Student: How does a nanobody grip a helical surface where greasy side chains lie among charged ones, many of them arginines? The target is Group-specific protein, or possibly one domain of it.

Target: MLGLMLTKEERKEMEYILKRELEELLFDFEDERIHEVVKKAMEERYKIIFCLFRRVANTEECIRYVRKRIFY

Starting nanobody: EVQLVESGGGLVQPGGSLTLSCAASGSISRILAMAWYRQAPGKKRELVAEIFIIDIIDYMDSVKGRFTISRDNAKNSVYLQMNSLRAEDTAVYYCAAATDDDDEGEYAHWGQGTLVTVSS

Co-folded model of the target and the binder:
Amino acid sequence: MLGLMLTKEERKEMEYILKRELEELLFDFEDERIHEVVKKAMEERYKIIFCLFRRVANTEECIRYVRKRIFY
Amino acid sequence: EVQLVESGGGLVQPGGSLTLSCAASGSISRILAMAWYRQAPGKKRELVAEIFIIDIIDYMDSVKGRFTISRDNAKNSVYLQMNSLRAEDTAVYYCAAATDDDDEGEYAHWGQGTLVTVSS
């Protein structure tokens, strides 16, 4: 287990970076050219990124990305 | 509309265990997340545990290793197993749900609460 101490500004930037990664994965899930084996790996990556996001984002933002994920 | 009914609260000695249950009924809206909150007298309501439909669970730090949230999809229910209870766990526990039809990111549905008292 590795812990990090973040300043308030660093936490905001981490939240932004993680949102971008979640959004990119969501966009790629819609791409029919991507092989199913790769999409399975992307689903596992989404869960890992989401767990990191939950550590820096509030519950309301987390539910937003759950909604976005299950829509597709 | 989704209706939430909690049960399982009561009086218990320190070190004891309780299981809280929350049954969701009424609406056909998809439930995106369910959570347990608690509010002790004179304190703000705080998130205790939550479970997302994508099979991700989170706990507040002080309950990790003692409490377990779980879901029974067939019964549309969520549970909170509380072990090694302490006096500081005394609170009214509320079940909350966010559905597909709610405003984005909102826990809009709440039960009436069930009292847990941890006392000698």

Tutor: It has to cover nonpolar surface without stranding charges away from water or a partner. All structures and outcomes here come from calculation rather than experiment. Numbering runs sequentially along each chain, not by an antibody scheme.

Student: What does mutating the binder's aspartate 58 to tyrosine do?

Tutor: Predicted binding is about unchanged, so the start remains the running best. This CDR2 residue loses its salt bridge to target Arg54 but still lies against it, so ring contact may compensate.

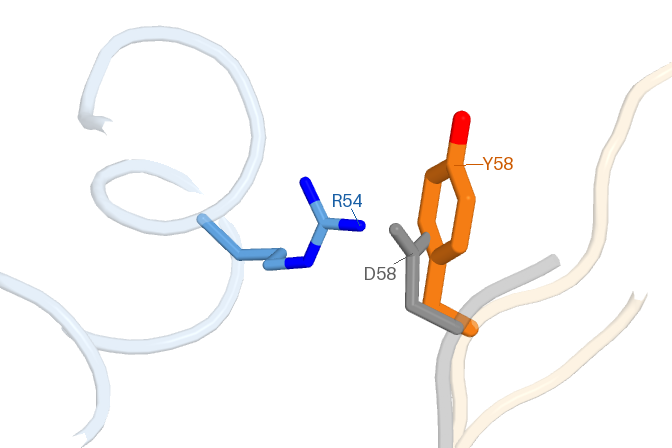
Aspartate 58 to tyrosine beside target Arg54, with the old side chain gray, the new orange and target residues blue. Throughout, dashed lines are the polar contacts of just the one model drawn; the description keeps to bonds found in a majority of the models.

Student: And isoleucine 56 to glutamine?

Tutor: It is expected to hurt greatly. Ile56 in CDR2 rests against target Lys47, Phe50 and Cys51, whereas the variant has no reliable placement. A polar amide probably suits that largely nonpolar patch poorly.

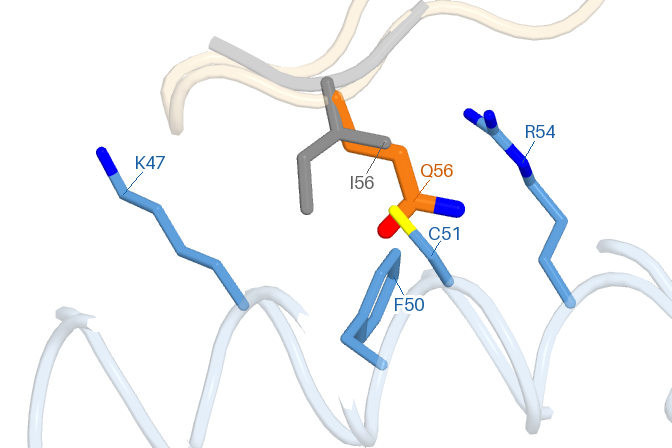
Isoleucine 56 to glutamine, overlaid on the earlier pose, near target Lys47, Phe50 and Cys51.

Student: What about phenylalanine 52 to isoleucine with isoleucine 56 to tyrosine?

Tutor: That is a far poorer predicted binder, with uncertain docking. The Phe52 ring in CDR2 spans target Phe50, Arg54, Cys62 and Val66. Losing it or crowding position 56 could each be responsible.

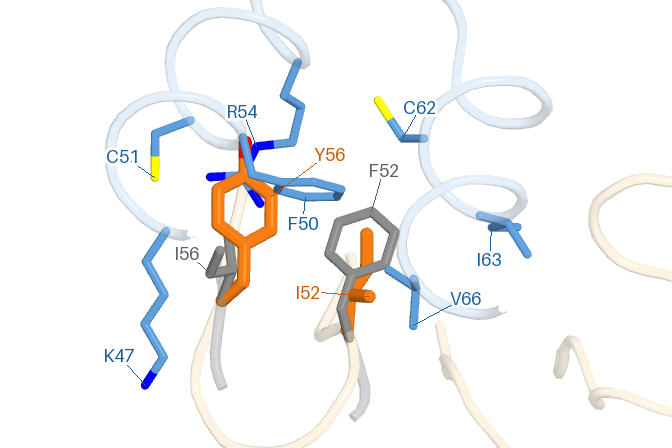
Phenylalanine 52 to isoleucine and isoleucine 56 to tyrosine, overlaid on the earlier pose, near target Phe50, Arg54 and Val66.

Student: Glutamate 50 to asparagine with isoleucine 57 to tyrosine?

Tutor: The calculation disfavors the pair. In the running best, Glu50 grazes target Arg54 and Thr59, and Ile57's backbone hydrogen-bonds to that arginine. Removing a nearby negative charge may matter, but there is no dependable new structure to tell.

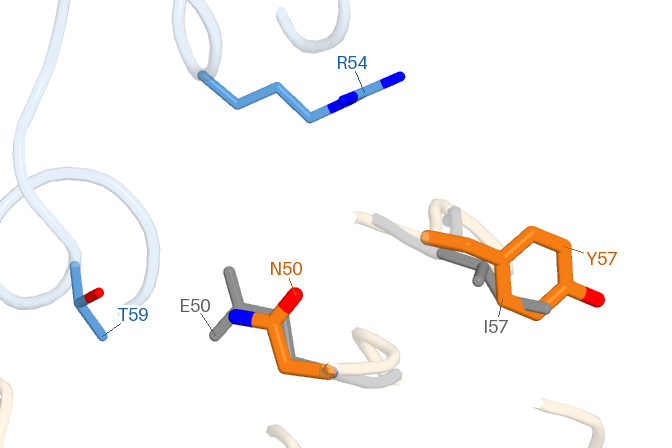
Glutamate 50 to asparagine and isoleucine 57 to tyrosine near target Arg54 and Thr59.

Student: Arginine 30 to tyrosine with isoleucine 56 to glutamine?

Tutor: This is expected to be a much weaker binder. Arg30 in CDR1 originally touches target Ile70, and the new contacts are uncertain. Gln56 alone is damaging enough that we learn little about Tyr30.

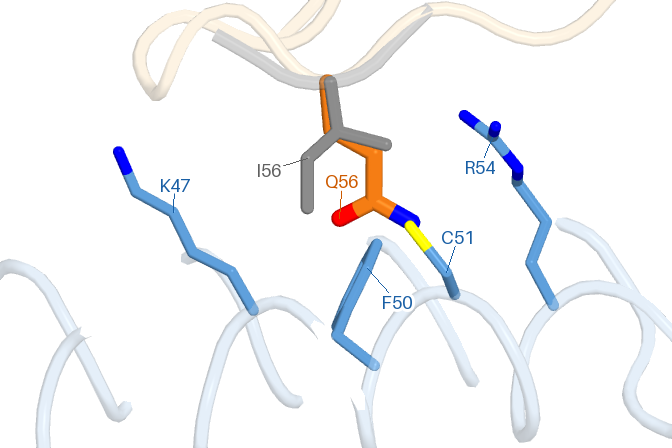
Isoleucine 56 to glutamine, overlaid on the earlier pose, beside target Lys47, Phe50 and Cys51.

Student: How about leucine 32 to valine with isoleucine 56 to leucine?

Tutor: It is strongly disfavored, and the model cannot place it confidently. Leu32 in CDR1 reaches target Arg67 and Ile70. Valine may fall short, or leucine's different branching may fit position 56 badly.

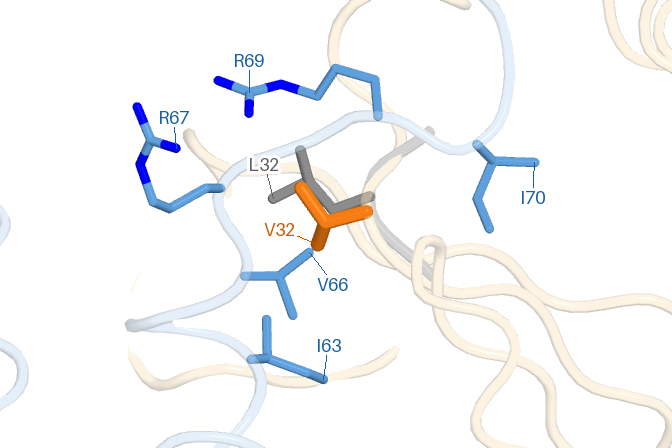
Leucine 32 to valine near target Val66, Arg67 and Ile70.

Student: Isoleucine 57 to tyrosine with tyrosine 107 to threonine?

Tutor: Together they are expected to hurt badly. Tyr107 in CDR3 leans on target Thr59, which a small threonine might not reach. With two mutations and no trustworthy pose, the cause stays open.

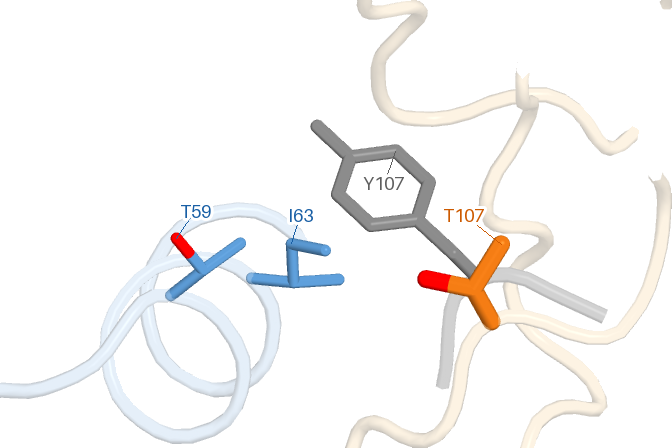
Tyrosine 107 to threonine, overlaid on the earlier pose, near target Thr59 and Ile63.

Student: And alanine 98 to methionine?

Tutor: That gives a far poorer predicted binder. Ala98 in CDR3 already meets target Ile63 with just a methyl group. The variant finds no convincing fit, suggesting too little room for methionine.

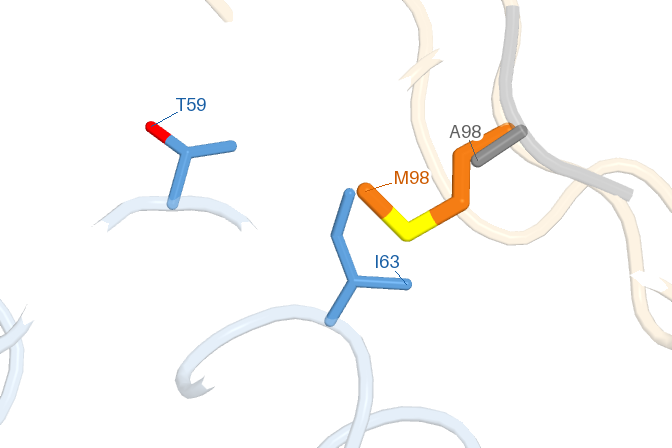
Alanine 98 to methionine, overlaid on the earlier pose, near target Thr59 and Ile63.

Student: Arginine 30 to asparagine with phenylalanine 52 to tyrosine?

Tutor: The calculation strongly disfavors this variant and leaves its position unsettled. Asparagine shortens the side chain touching target Ile70, while tyrosine adds a hydroxyl to the ring against target Phe50. Their effects cannot be separated here.

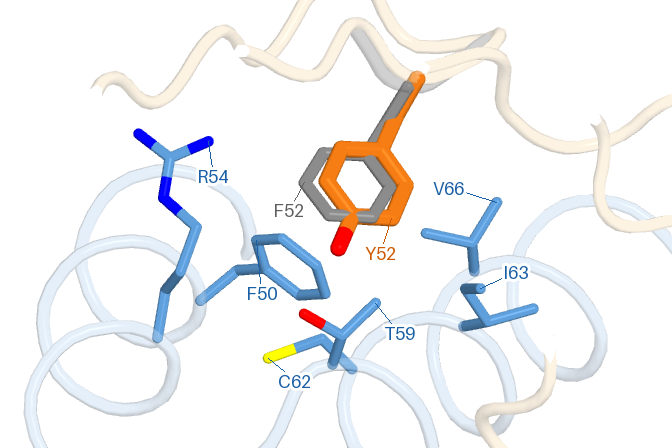
Phenylalanine 52 to tyrosine, overlaid on the earlier pose, near target Phe50, Arg54, Cys62 and Val66.

Student: What about glycine 105 to glutamate?

Tutor: It is expected to help, and this variant becomes the running best. Glycine in CDR3 only skims target Glu60 and Ile63. Glutamate lies against target Glu60 and Arg64 and forms a salt bridge with Arg67, a plausible source of the gain. Binder Leu32 also picks up target Val66.

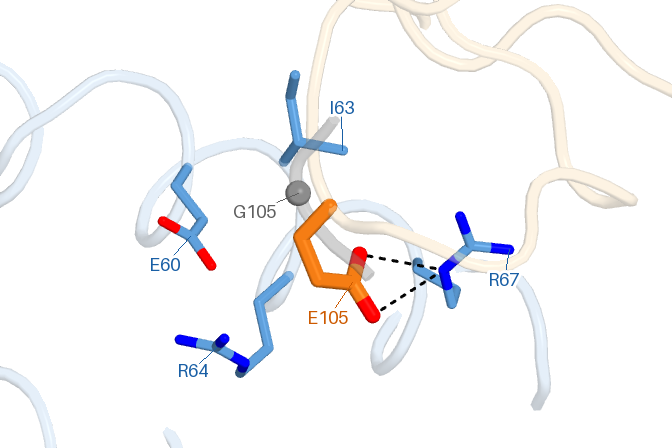
Glycine 105 to glutamate among target Glu60, Ile63, Arg64 and Arg67.

Student: Isoleucine 57 to threonine with aspartate 58 to tyrosine?

Tutor: This is a better predicted binder, and both mutations carry forward. Position 57 has no stable target contact in either design. Tyr58 trades the salt bridge to target Arg54 for packing, and binder Glu50 now presses on that arginine too. Tyr58 alone is neutral in the starting design, so the gain may depend on Thr57 or the changed background.

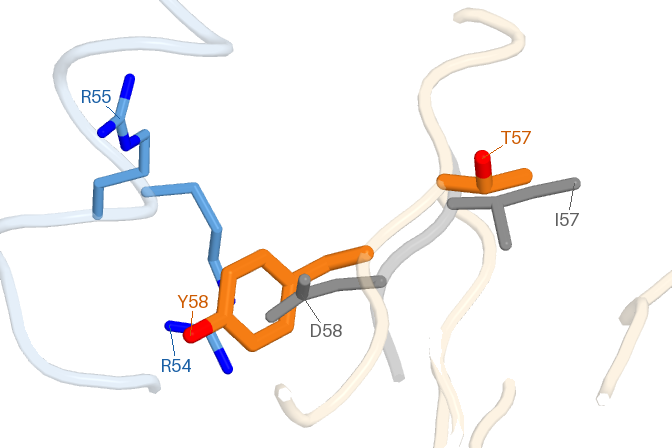
Isoleucine 57 to threonine and aspartate 58 to tyrosine near target Arg54 and Arg55.

Student: Phenylalanine 52 to tyrosine with glutamate 104 to alanine?

Tutor: The calculation has no real preference, so the running best stands. Tyr52 keeps the ring's contacts and adds a hydrogen bond to target Arg54, while position 104 hardly reaches target Arg67 either way. Tyrosine seems tolerable here, which casts some suspicion on its earlier partner, Asn30.

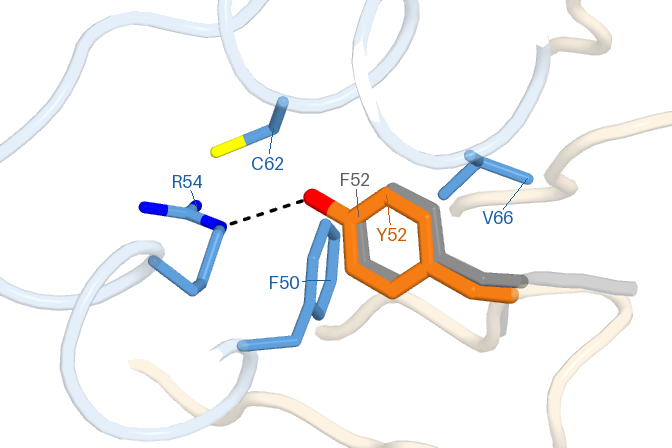
Phenylalanine 52 to tyrosine among target Phe50, Arg54, Cys62 and Val66.

Student: And isoleucine 54 to proline?

Tutor: A much weaker binder is expected. Ile54 in CDR2 covers target Phe50 and Val66, whereas proline merely brushes Ile70. Binder Leu32 loses target Ile70, Ile56 loses target Cys51, and Asp100 loses its backbone hydrogen bond to target Arg67. Proline may distort the loop and shift the whole binder.

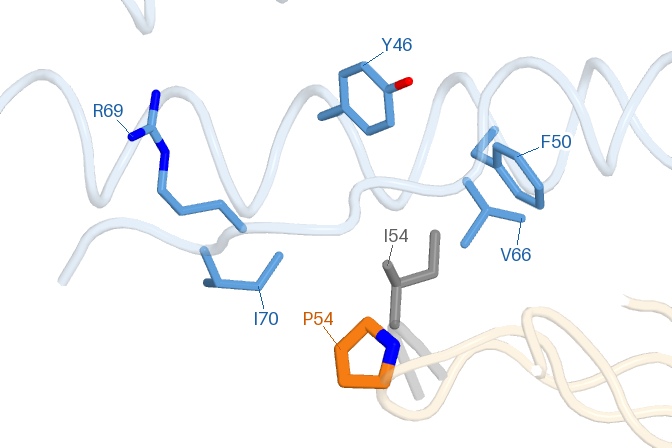
Isoleucine 54 to proline near target Phe50, Val66 and Ile70.

Student: Tyrosine 107 to isoleucine?

Tutor: It is a poorer predicted binder. Isoleucine keeps target Thr59 and adds Ile63, and binder Glu50 gains a hydrogen bond to that threonine. The contacts do not explain the loss.

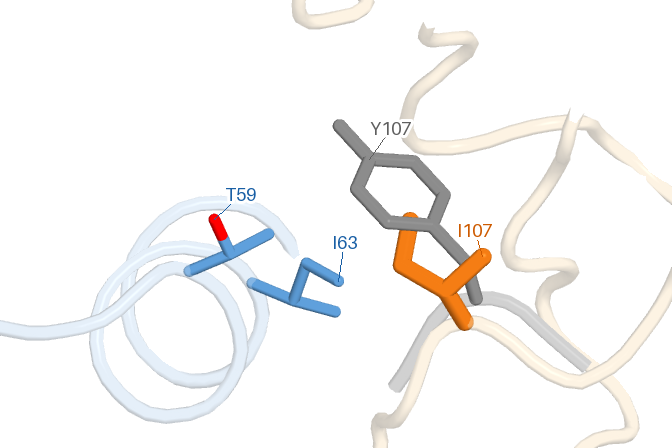
Tyrosine 107 to isoleucine beside target Thr59 and Ile63.

Student: Phenylalanine 52 to valine with glutamate 105 to tyrosine?

Tutor: These are expected to hurt severely, and no credible docking emerges. The variant gives up both the ring against target Phe50 and Glu105's salt bridge to target Arg67. Either loss could matter.

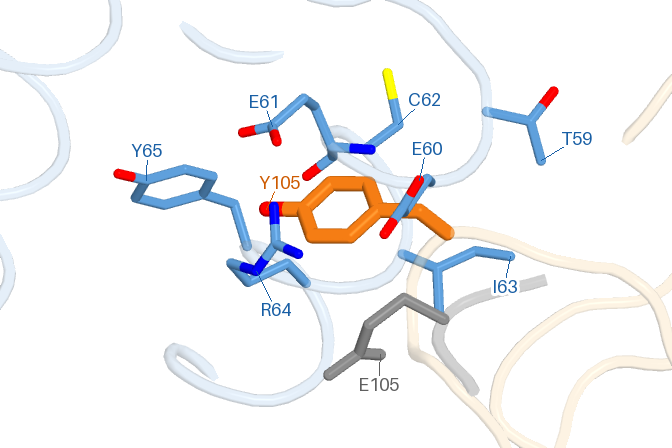
Glutamate 105 to tyrosine, overlaid on the earlier pose, near target Glu60, Ile63 and Arg64.

Student: How about isoleucine 56 to valine with threonine 99 to valine?

Tutor: The calculation favors this variant, making it the running best. Val56 retains target Lys47, Phe50 and Cys51, while position 99 in CDR3 still only grazes target Arg67. Elsewhere, Ile54 gains target Tyr46, Asp100 gains target Phe71, and Glu105 adds a salt bridge to target Arg64, though Leu32 loses target Ile70. The binder may settle differently, but neither mutation can take sole credit.

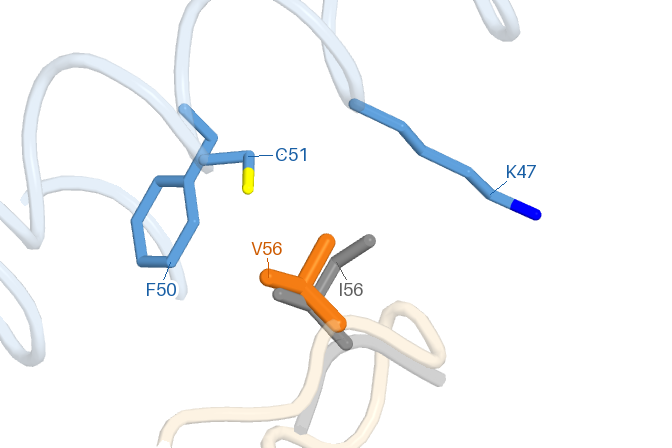
Isoleucine 56 to valine beside target Lys47, Phe50 and Cys51.

Student: Valine 56 to tyrosine with tyrosine 58 to aspartate?

Tutor: That is expected to be a far weaker binder. Tyr56 exchanges target Lys47 for Arg54, and Asp58 touches that arginine without a salt bridge. Leu32 regains target Ile70, but binder Ile53 loses it, and the contact with target Tyr46 and the bridge to target Arg64 disappear. Bulk at position 56 may displace the loop.

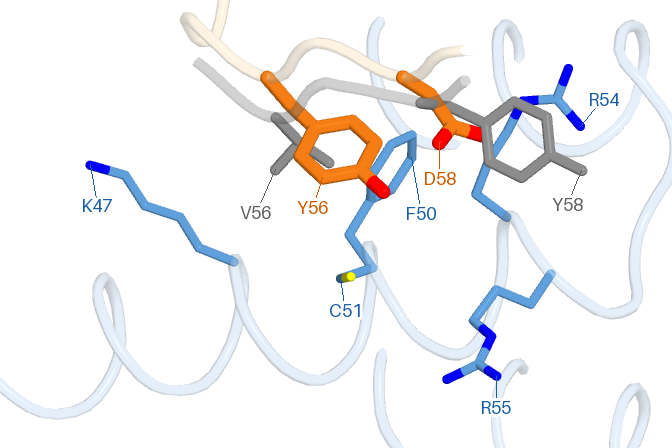
Valine 56 to tyrosine and tyrosine 58 to aspartate near target Lys47, Phe50, Cys51 and Arg54.

Student: Which design is best overall?

Tutor: The one carrying Val56, Thr57, Tyr58, Val99 and Glu105. It is a far better predicted binder than the start, though confidence in its interface is moderate.

Final nanobody: EVQLVESGGGLVQPGGSLTLSCAASGSISRILAMAWYRQAPGKKRELVAEIFIIDVTYYMDSVKGRFTISRDNAKNSVYLQMNSLRAEDTAVYYCAAAVDDDDEEEYAHWGQGTLVTVSS

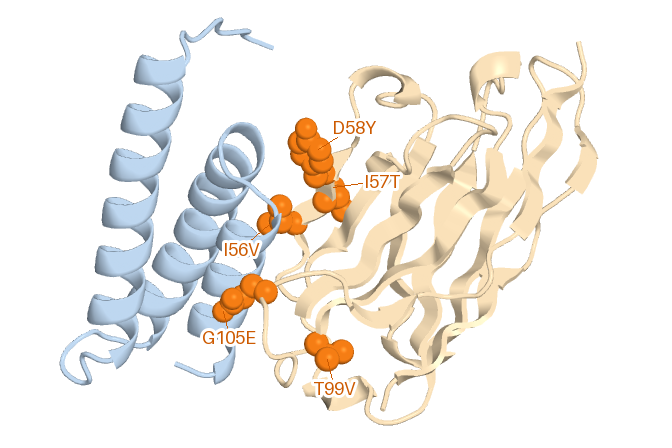
The final complex, with the target pale blue, the binder pale orange and side chains that differ from the start as orange spheres.

Student: So what does this target want from a binder?

Tutor: The predictions favor a nonpolar CDR2 face over target Phe50, Cys51 and Val66: an aromatic ring at binder position 52, isoleucine at 54, and a compact, beta-branched isoleucine or valine at 56. In CDR3 they favor acidic Asp100 and Glu105 facing target Arg67, with Glu105 also reaching Arg64, plus a small residue at 98 and tyrosine at 107. Binder Glu50 and Tyr58 offer target Arg54 a charge and a ring.

They disfavor glutamine at binder position 56, proline at 54, methionine at 98 and isoleucine at 107. Paired mutations also warn, less directly, against leucine or tyrosine at 56 and against removing the ring at 52.